User: Which surface of the ABM domain-containing protein from an Acidimicrobiales bacterium does this 85-residue minibinder cover?

Target: MTVTITIAFEAGEGCRDELVDAMIGVIPDTQAFEGCENIRFVESVDQPGSLLLVEDWASIEHYQRYKAWRAESGTSVLSKGLVKGTPETQVFNPLL

Starting binder: NKKDGEPIDEKEFNYYANEFISILQKLKKELKENGYSAKYRKKFFDTYSDFSRFMREKFGLKGVVLFVNEVEKKDPEAYQLLSAQ

Predicted complex (target, then binder):
């Protein structure tokens, strides 16, 4: 069953441009991963540096394999210290 | 070692998963005590990556998937701090 993943995160002070560039640089690898169907990367209109990834995956198992790959390869952008606080990841079932 | 199509020895898996999660929880505490600084975020995530690689080598792809799931189940806060992209 298809799932939608959201990851909300805040850029560290002075880090917005570097974080955005780094994320754009790794998204093609995510898009190519088995089961990735769509990714949108967006920024809050009212709060620069408040960022959101919205991803559609063929199943939760496909997303879990992707996460395992990022974990073992050590290639997560969010680990680079360019964010402040804790990212928030949520998983949704489609209603449409 | 044995790979993706083979059964995982649950006792051996649980031994390593529990040990690794215990260590990650100590590193999470250290991270919080040091203000979530970039240095301690990197230490936390690099250790998680090393453990994940170990689980892949030891138990195959299924092993690393199960390990990541076990982190989320046992410590949701640590899991959110380690959210991948």
């Amino acid at each position: 069953m298809t799932v939608t993943i959201t990851i909300a995160f805040e850029a560290g002070e002075g880090c917005r441009d570097e974080l955005v560039d780094a994320m754009i640089g790794v998204i093609p690898d995510t898009q190519a991963f088995e089961g990735c169907e769509n990714i949108r990367f967006v920024e809050s209109v009212d709060q620069p540096g408040s960022l959101l990834l919205v991803e559609d995956w063929a199943s939760i198992e496909h997303y879990q394999r992707y996460k395992a790959w990022r974990a073992e390869s050590g290639t997560s952008v969010l680990s680079k210290g360019l964010v402040k606080g804790t990212p928030e990841t949520q998983v949704f079932n489609p209603l449409l | 070692n044995k790979k993706d199509g083979e059964p995982i020895d649950e006792k051996e898996f649980n031994y390593y998963a529990n040990e690794f999660i215990s260590i990650l929880q100590k590193l999470k505490k250290e991270l919080k005590e040091n203000g979530y600084s970039a240095k301690y975020r990197k230490k936390f995530f690099d250790t998680y990556s090393d453990f994940s690689r170990f689980m892949r080598e030891k138990f195959g792809l299924k092993g690393v998937v199960l390990f990541v799931n076990e982190v989320e189940k046992k410590d949701p806060e640590a899991y959110q701090l380690l959210s991948a992209q």

Model: Mainly the helices and loops from target R65 to T89. Binder helices 2, 3 and 4 lie against them, while the binder's terminal Q85 reaches target M23, L53 and E55. All structures and binding effects here are computed, with none tested experimentally.

User: If the starting design, our first incumbent, acquires N69D, which way does binding move?

Model: Sharply downward, by prediction. N69 on binder helix 3 only grazes target Q64, yet the mutant has no reliable pose. The added charge may be responsible, but so faint a contact doesn't explain the loss.

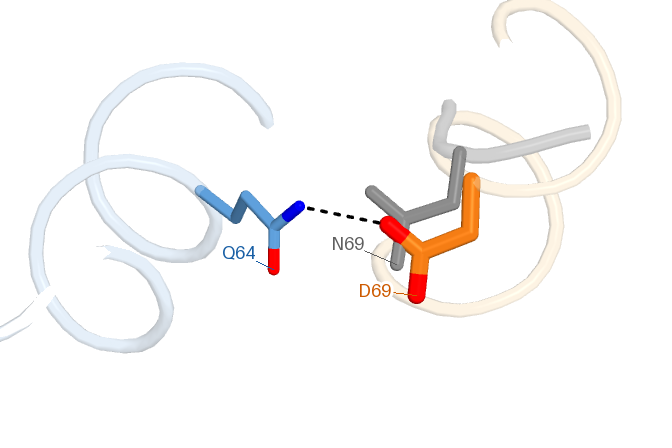
N69D beside target Q64, with the old side chain gray, the new one orange and target residues blue. These views use one predicted model apiece and draw its polar contacts as dashes; the text follows the consensus of the predictions, so the two can differ.

User: Assume Q80M is introduced. Is binding predicted to drop?

Model: Yes, it is predicted to drop steeply. Q80 on binder helix 4 rests against target T89 and hydrogen-bonds to its backbone. Methionine lacks the amide for that bond, which may be why the mutant cannot be placed with confidence.

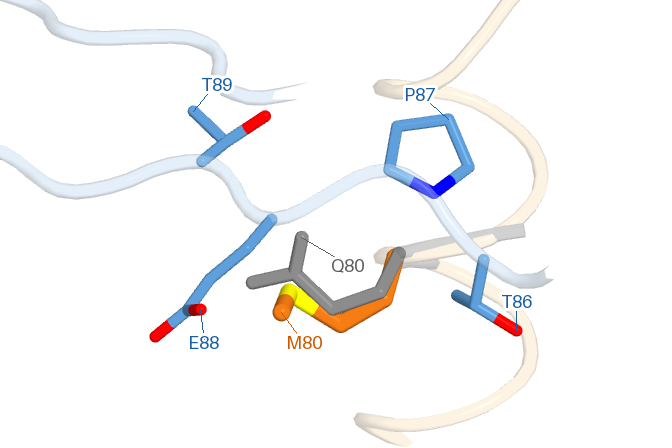
Q80M overlaid on the earlier pose, near target T86 through T89.

User: Is the Q80K, L81F mutant expected to keep, gain or lose binding?

Model: It is expected to lose heavily, with no dependable pose. Lysine replaces the amide bonded to target T89, and phenylalanine enlarges the neighboring side chain that meets target T86. Either could be at fault.

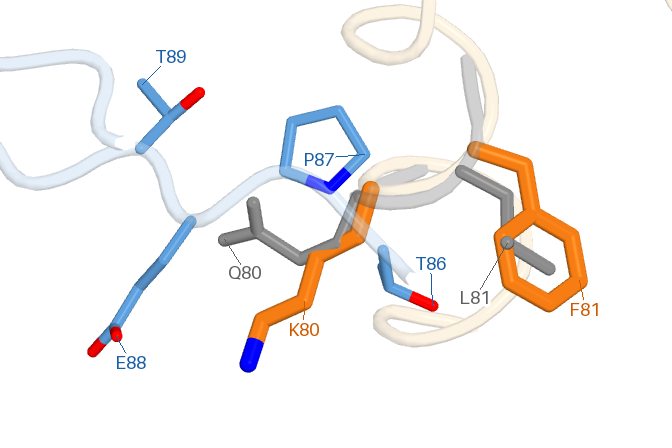
Q80K and L81F overlaid on the earlier pose, near target T86 through T89.

User: Where would S49Q move binding?

Model: Probably nowhere; the prediction is about flat, so the incumbent stays. S49 on binder helix 2 hydrogen-bonds to the backbone of target A71 and G74. The longer glutamine bonds to the backbone of target E72 and S73 instead, apparently an even trade.

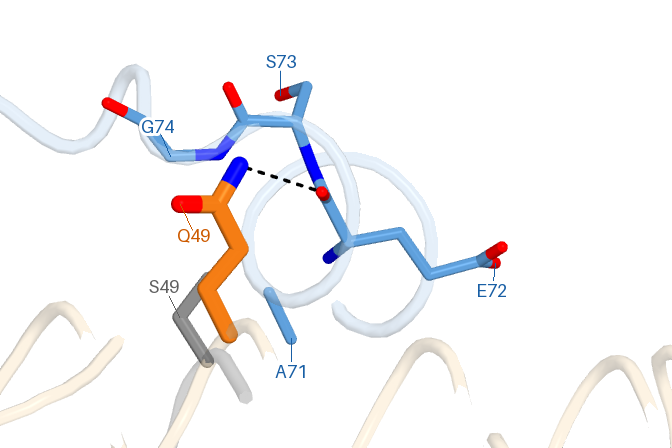
S49Q with target A71 through G74.

User: Suppose S49N and R56Y come together. Does predicted binding fall?

Model: Yes, predicted binding falls a long way, and the pose becomes uncertain. R56 on binder helix 2 forms a salt bridge with target E72, which neutral tyrosine cannot replace. Asparagine may also disturb the backbone bonds made by binder S49.

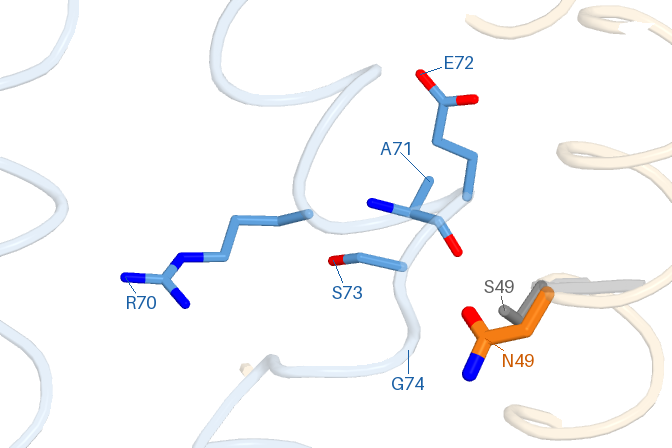
S49N overlaid on the earlier pose, near target R70 through G74.

User: Should F45H with S52A keep, gain or lose binding?

Model: A large gain is predicted, making this the incumbent. On binder helix 2, F45 lies against target G74, S76 and S79, whereas histidine retains only S79. Alanine touches target A71 and E72 as serine does, and may stabilize the helix. Binder S83 adds a backbone hydrogen bond to target S76, and binder Q85 reaches target T30. Neither mutation can be credited alone.

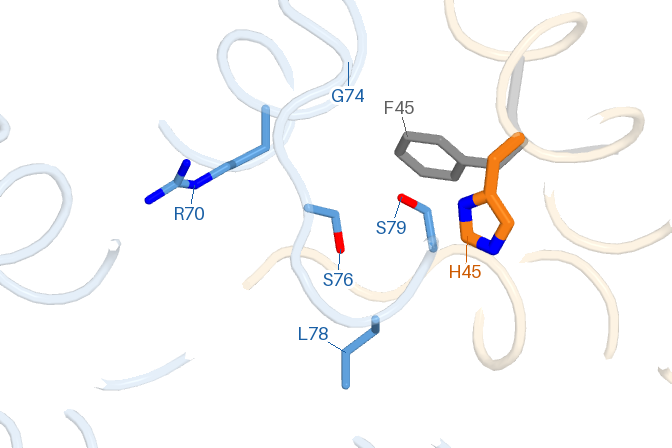
F45H with target G74, S76, L78 and S79.

User: If this incumbent acquires R41K and H45F, which direction does binding take?

Model: Far downward in the prediction, with no trustworthy pose. R41 on binder helix 2 hydrogen-bonds to the backbone of target V83 and G85. Lysine may not bridge both, and the restored phenylalanine may carry its own cost.

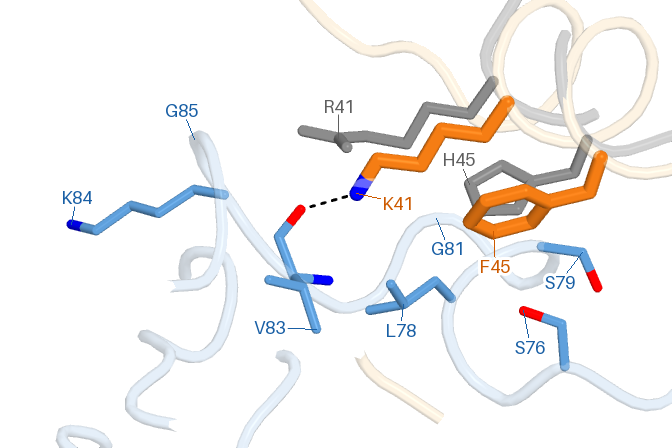
R41K and H45F with target S76, S79, V83 and G85.

User: Assume L61E and Q80Y. Is a drop predicted?

Model: Yes, a large drop is predicted. L61 on binder helix 3 brushes target R65, but glutamate finds no stable partner despite its opposite charge. Tyrosine keeps the hydrogen bonds to target T89 and meets target L78, T86 and P87. The pose shifts, perhaps to fit that ring, and binder R41 loses its bonds to the target backbone.

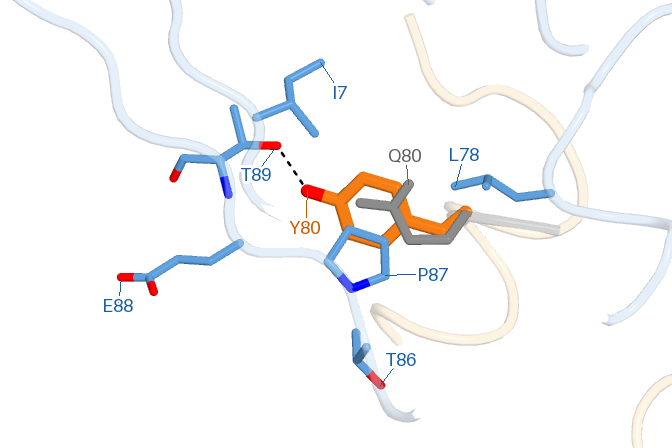
Q80Y near target L78, T86, P87 and T89, with the old binder overlaid on the new pose.

User: Would R56Y, E77N and Q80M together keep, gain or lose binding?

Model: They are expected to lose a great deal, leaving no credible pose. E77 on binder helix 4 scarcely reaches target T86. The likelier causes are removal of the charge paired with target E72 and of the amide bonded to target T89.

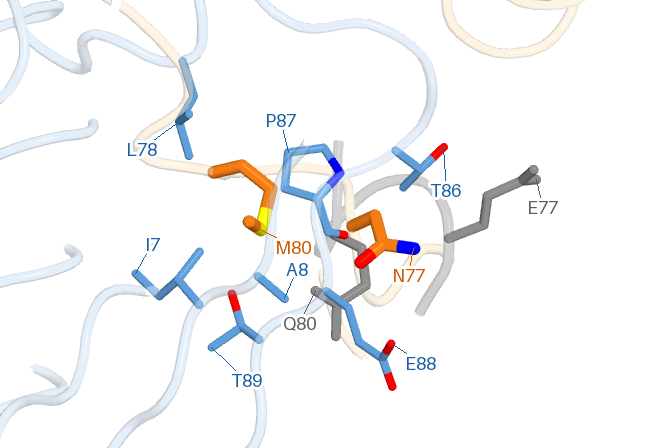
Q80M and E77N overlaid on the earlier pose, near target T86 through T89.

User: Which way would Y79F send binding?

Model: Downward, according to the prediction. Y79 on binder helix 4 both leans on target K67 and hydrogen-bonds to it. Phenylalanine preserves only the packing, suggesting that the hydroxyl matters.

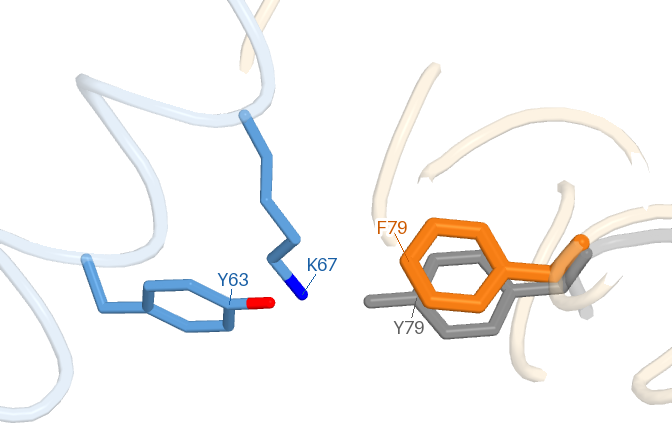
Y79F with target Y63 and K67.

User: Suppose R41A is introduced. Is binding predicted to drop?

Model: No, it's predicted to rise, and this becomes the incumbent. Alanine gives up the backbone bonds to target V83 and G85 and sits against target S79. Binder K42 gains a backbone-to-backbone bond with that serine, and binder H45 reaches target L78, although binder S83 loses hydrogen bonds. A small side chain plausibly lets helix 2 settle closer, which lysine would not.

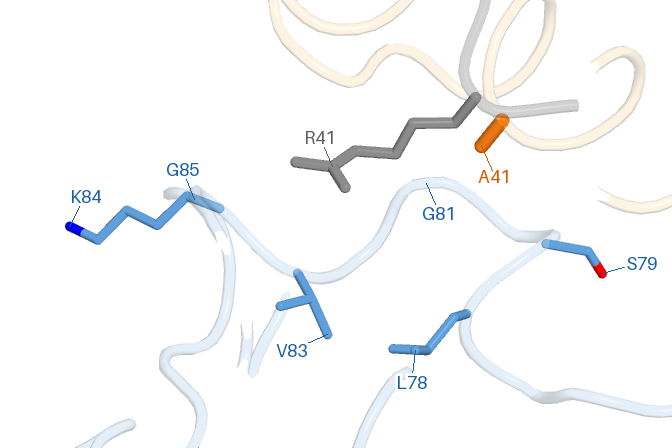
R41A with target L78, S79, V83 and G85.

User: Is the V65I, V68I, Q80N mutant expected to keep, gain or lose binding?

Model: It is expected to gain, and all three mutations carry forward. On binder helix 3, I65 adds target Q64 to its contact with target R65, while I68 presses against target K67 and A68, which valine only skims. The extra carbons probably fill gaps. Asparagine keeps the hydrogen bonds to target T89, with its packing moving to target P87. Their separate contributions are unknown.

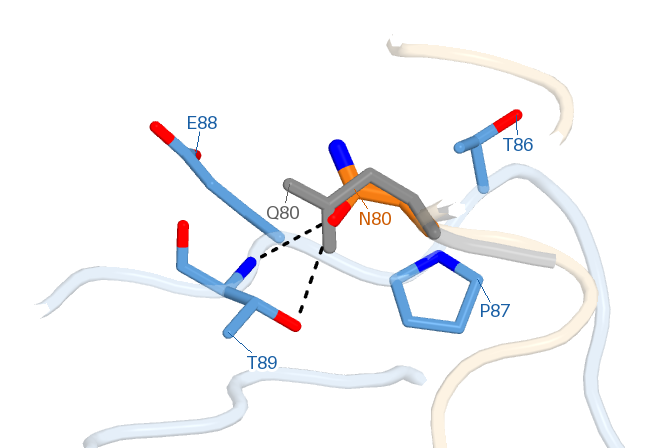
Q80N with target T86 through T89.

User: If the incumbent acquires L82I, where does binding go?

Model: It stays about level in the prediction, so leucine remains. L82 on binder helix 4 hardly reaches target S76 and L78, and isoleucine makes no consistent contact, which suggests a peripheral position.

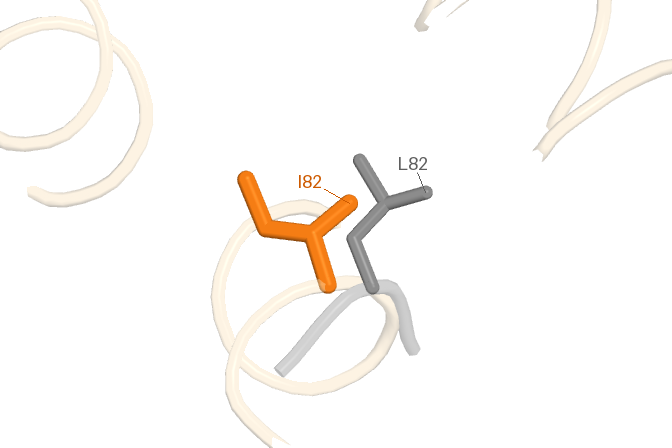
L82I, with no target residue close enough to draw.

User: Assume S49R and A84S. Does predicted binding decline?

Model: No, it's predicted to hold roughly steady, and the incumbent stands. Arginine exchanges serine's bond to the backbone of target A71 for packing along target E72 through G74. In the binder's tail, S84 touches target L78 just as alanine does.

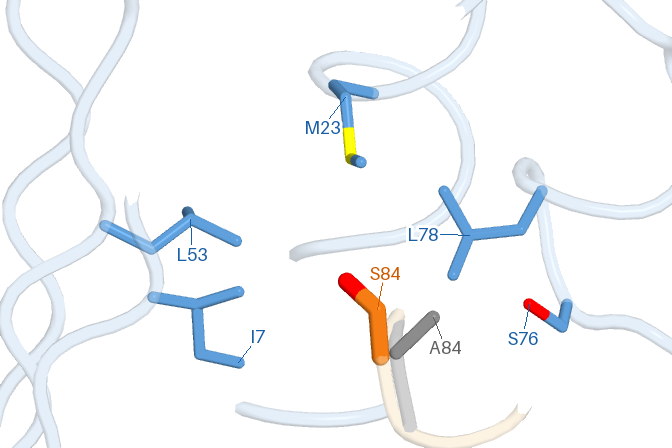
A84S with target M23, L53, S76 and L78.

User: Would H45F with I68V keep, gain or lose binding?

Model: A loss is predicted. Valine withdraws from target K67 and A68. Phenylalanine adds contact with target S76, but the backbone bond between binder K42 and target S79 disappears, as does binder L61's packing against target R65. Either reversal could be responsible.

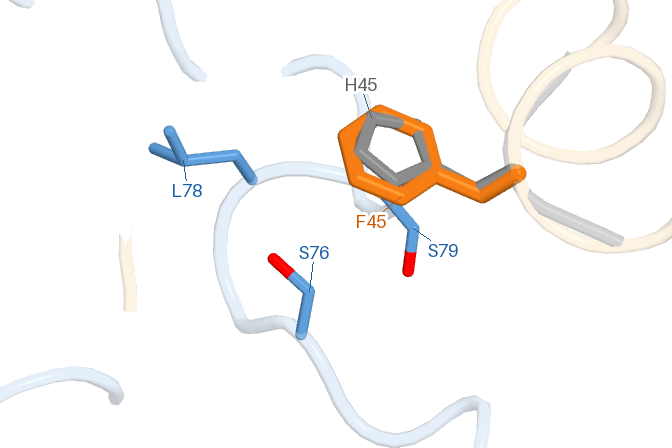
H45F with target S76, L78 and S79.

User: With R53L, R56Y and S83R, which way does binding move?

Model: Steeply downward, by prediction, and no reliable pose emerges. Binder R53 bonds to the backbone of target E72 while binder R56 pairs with its charge, and neither replacement has arginine's reach or charge. In the binder's tail, arginine may also crowd the spot where S83 bonds to target T89.

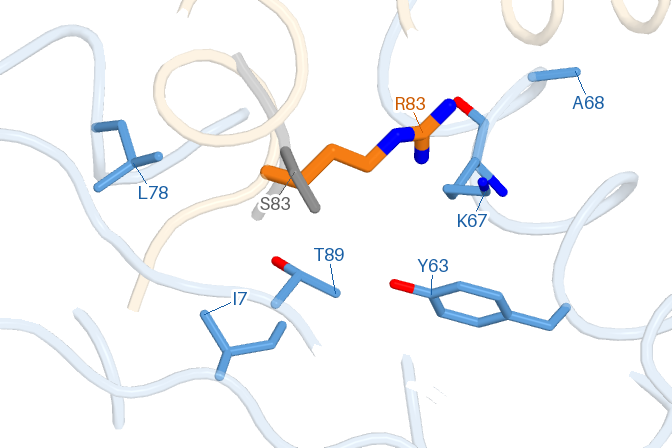
S83R overlaid on the earlier pose, near target Y63, K67, L78 and T89.

User: Which design is best overall?

Model: The one carrying R41A, F45H, S52A, V65I, V68I and Q80N, which is predicted to bind far better than the start.

Final binder: NKKDGEPIDEKEFNYYANEFISILQKLKKELKENGYSAKYAKKFHDTYSDFARFMREKFGLKGVILFINEVEKKDPEAYNLLSAQ

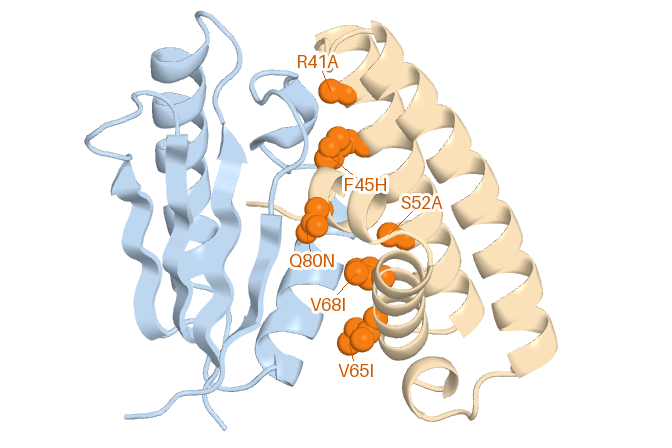
The final complex, with the target pale blue, the binder pale orange and side chains that differ from the start as orange spheres.

User: What does this target want from a binder?

Model: On binder helix 2, the predictions favor alanine at 41 against target S79, histidine at 45 together with alanine at 52, and arginines at 53 and 56 facing target E72. On helix 3, they favor isoleucines at 65 and 68 against target Q64, R65, K67 and A68. Of these, only alanine at 41 is tested alone.

On binder helix 4, they favor tyrosine at 79 for target K67 and an amide at 80 for target T89. The binder's Q85, never mutated, appears to anchor the tail through packing and hydrogen bonds. Binder positions 49, 82 and 84 tolerate some change.

The predictions argue against aspartate at binder position 69, phenylalanine at 79 and methionine at 80. Lysine or tyrosine at 80, tyrosine at 56 and a return to phenylalanine at 45 also look unfavorable, though only ever in combination with other mutations.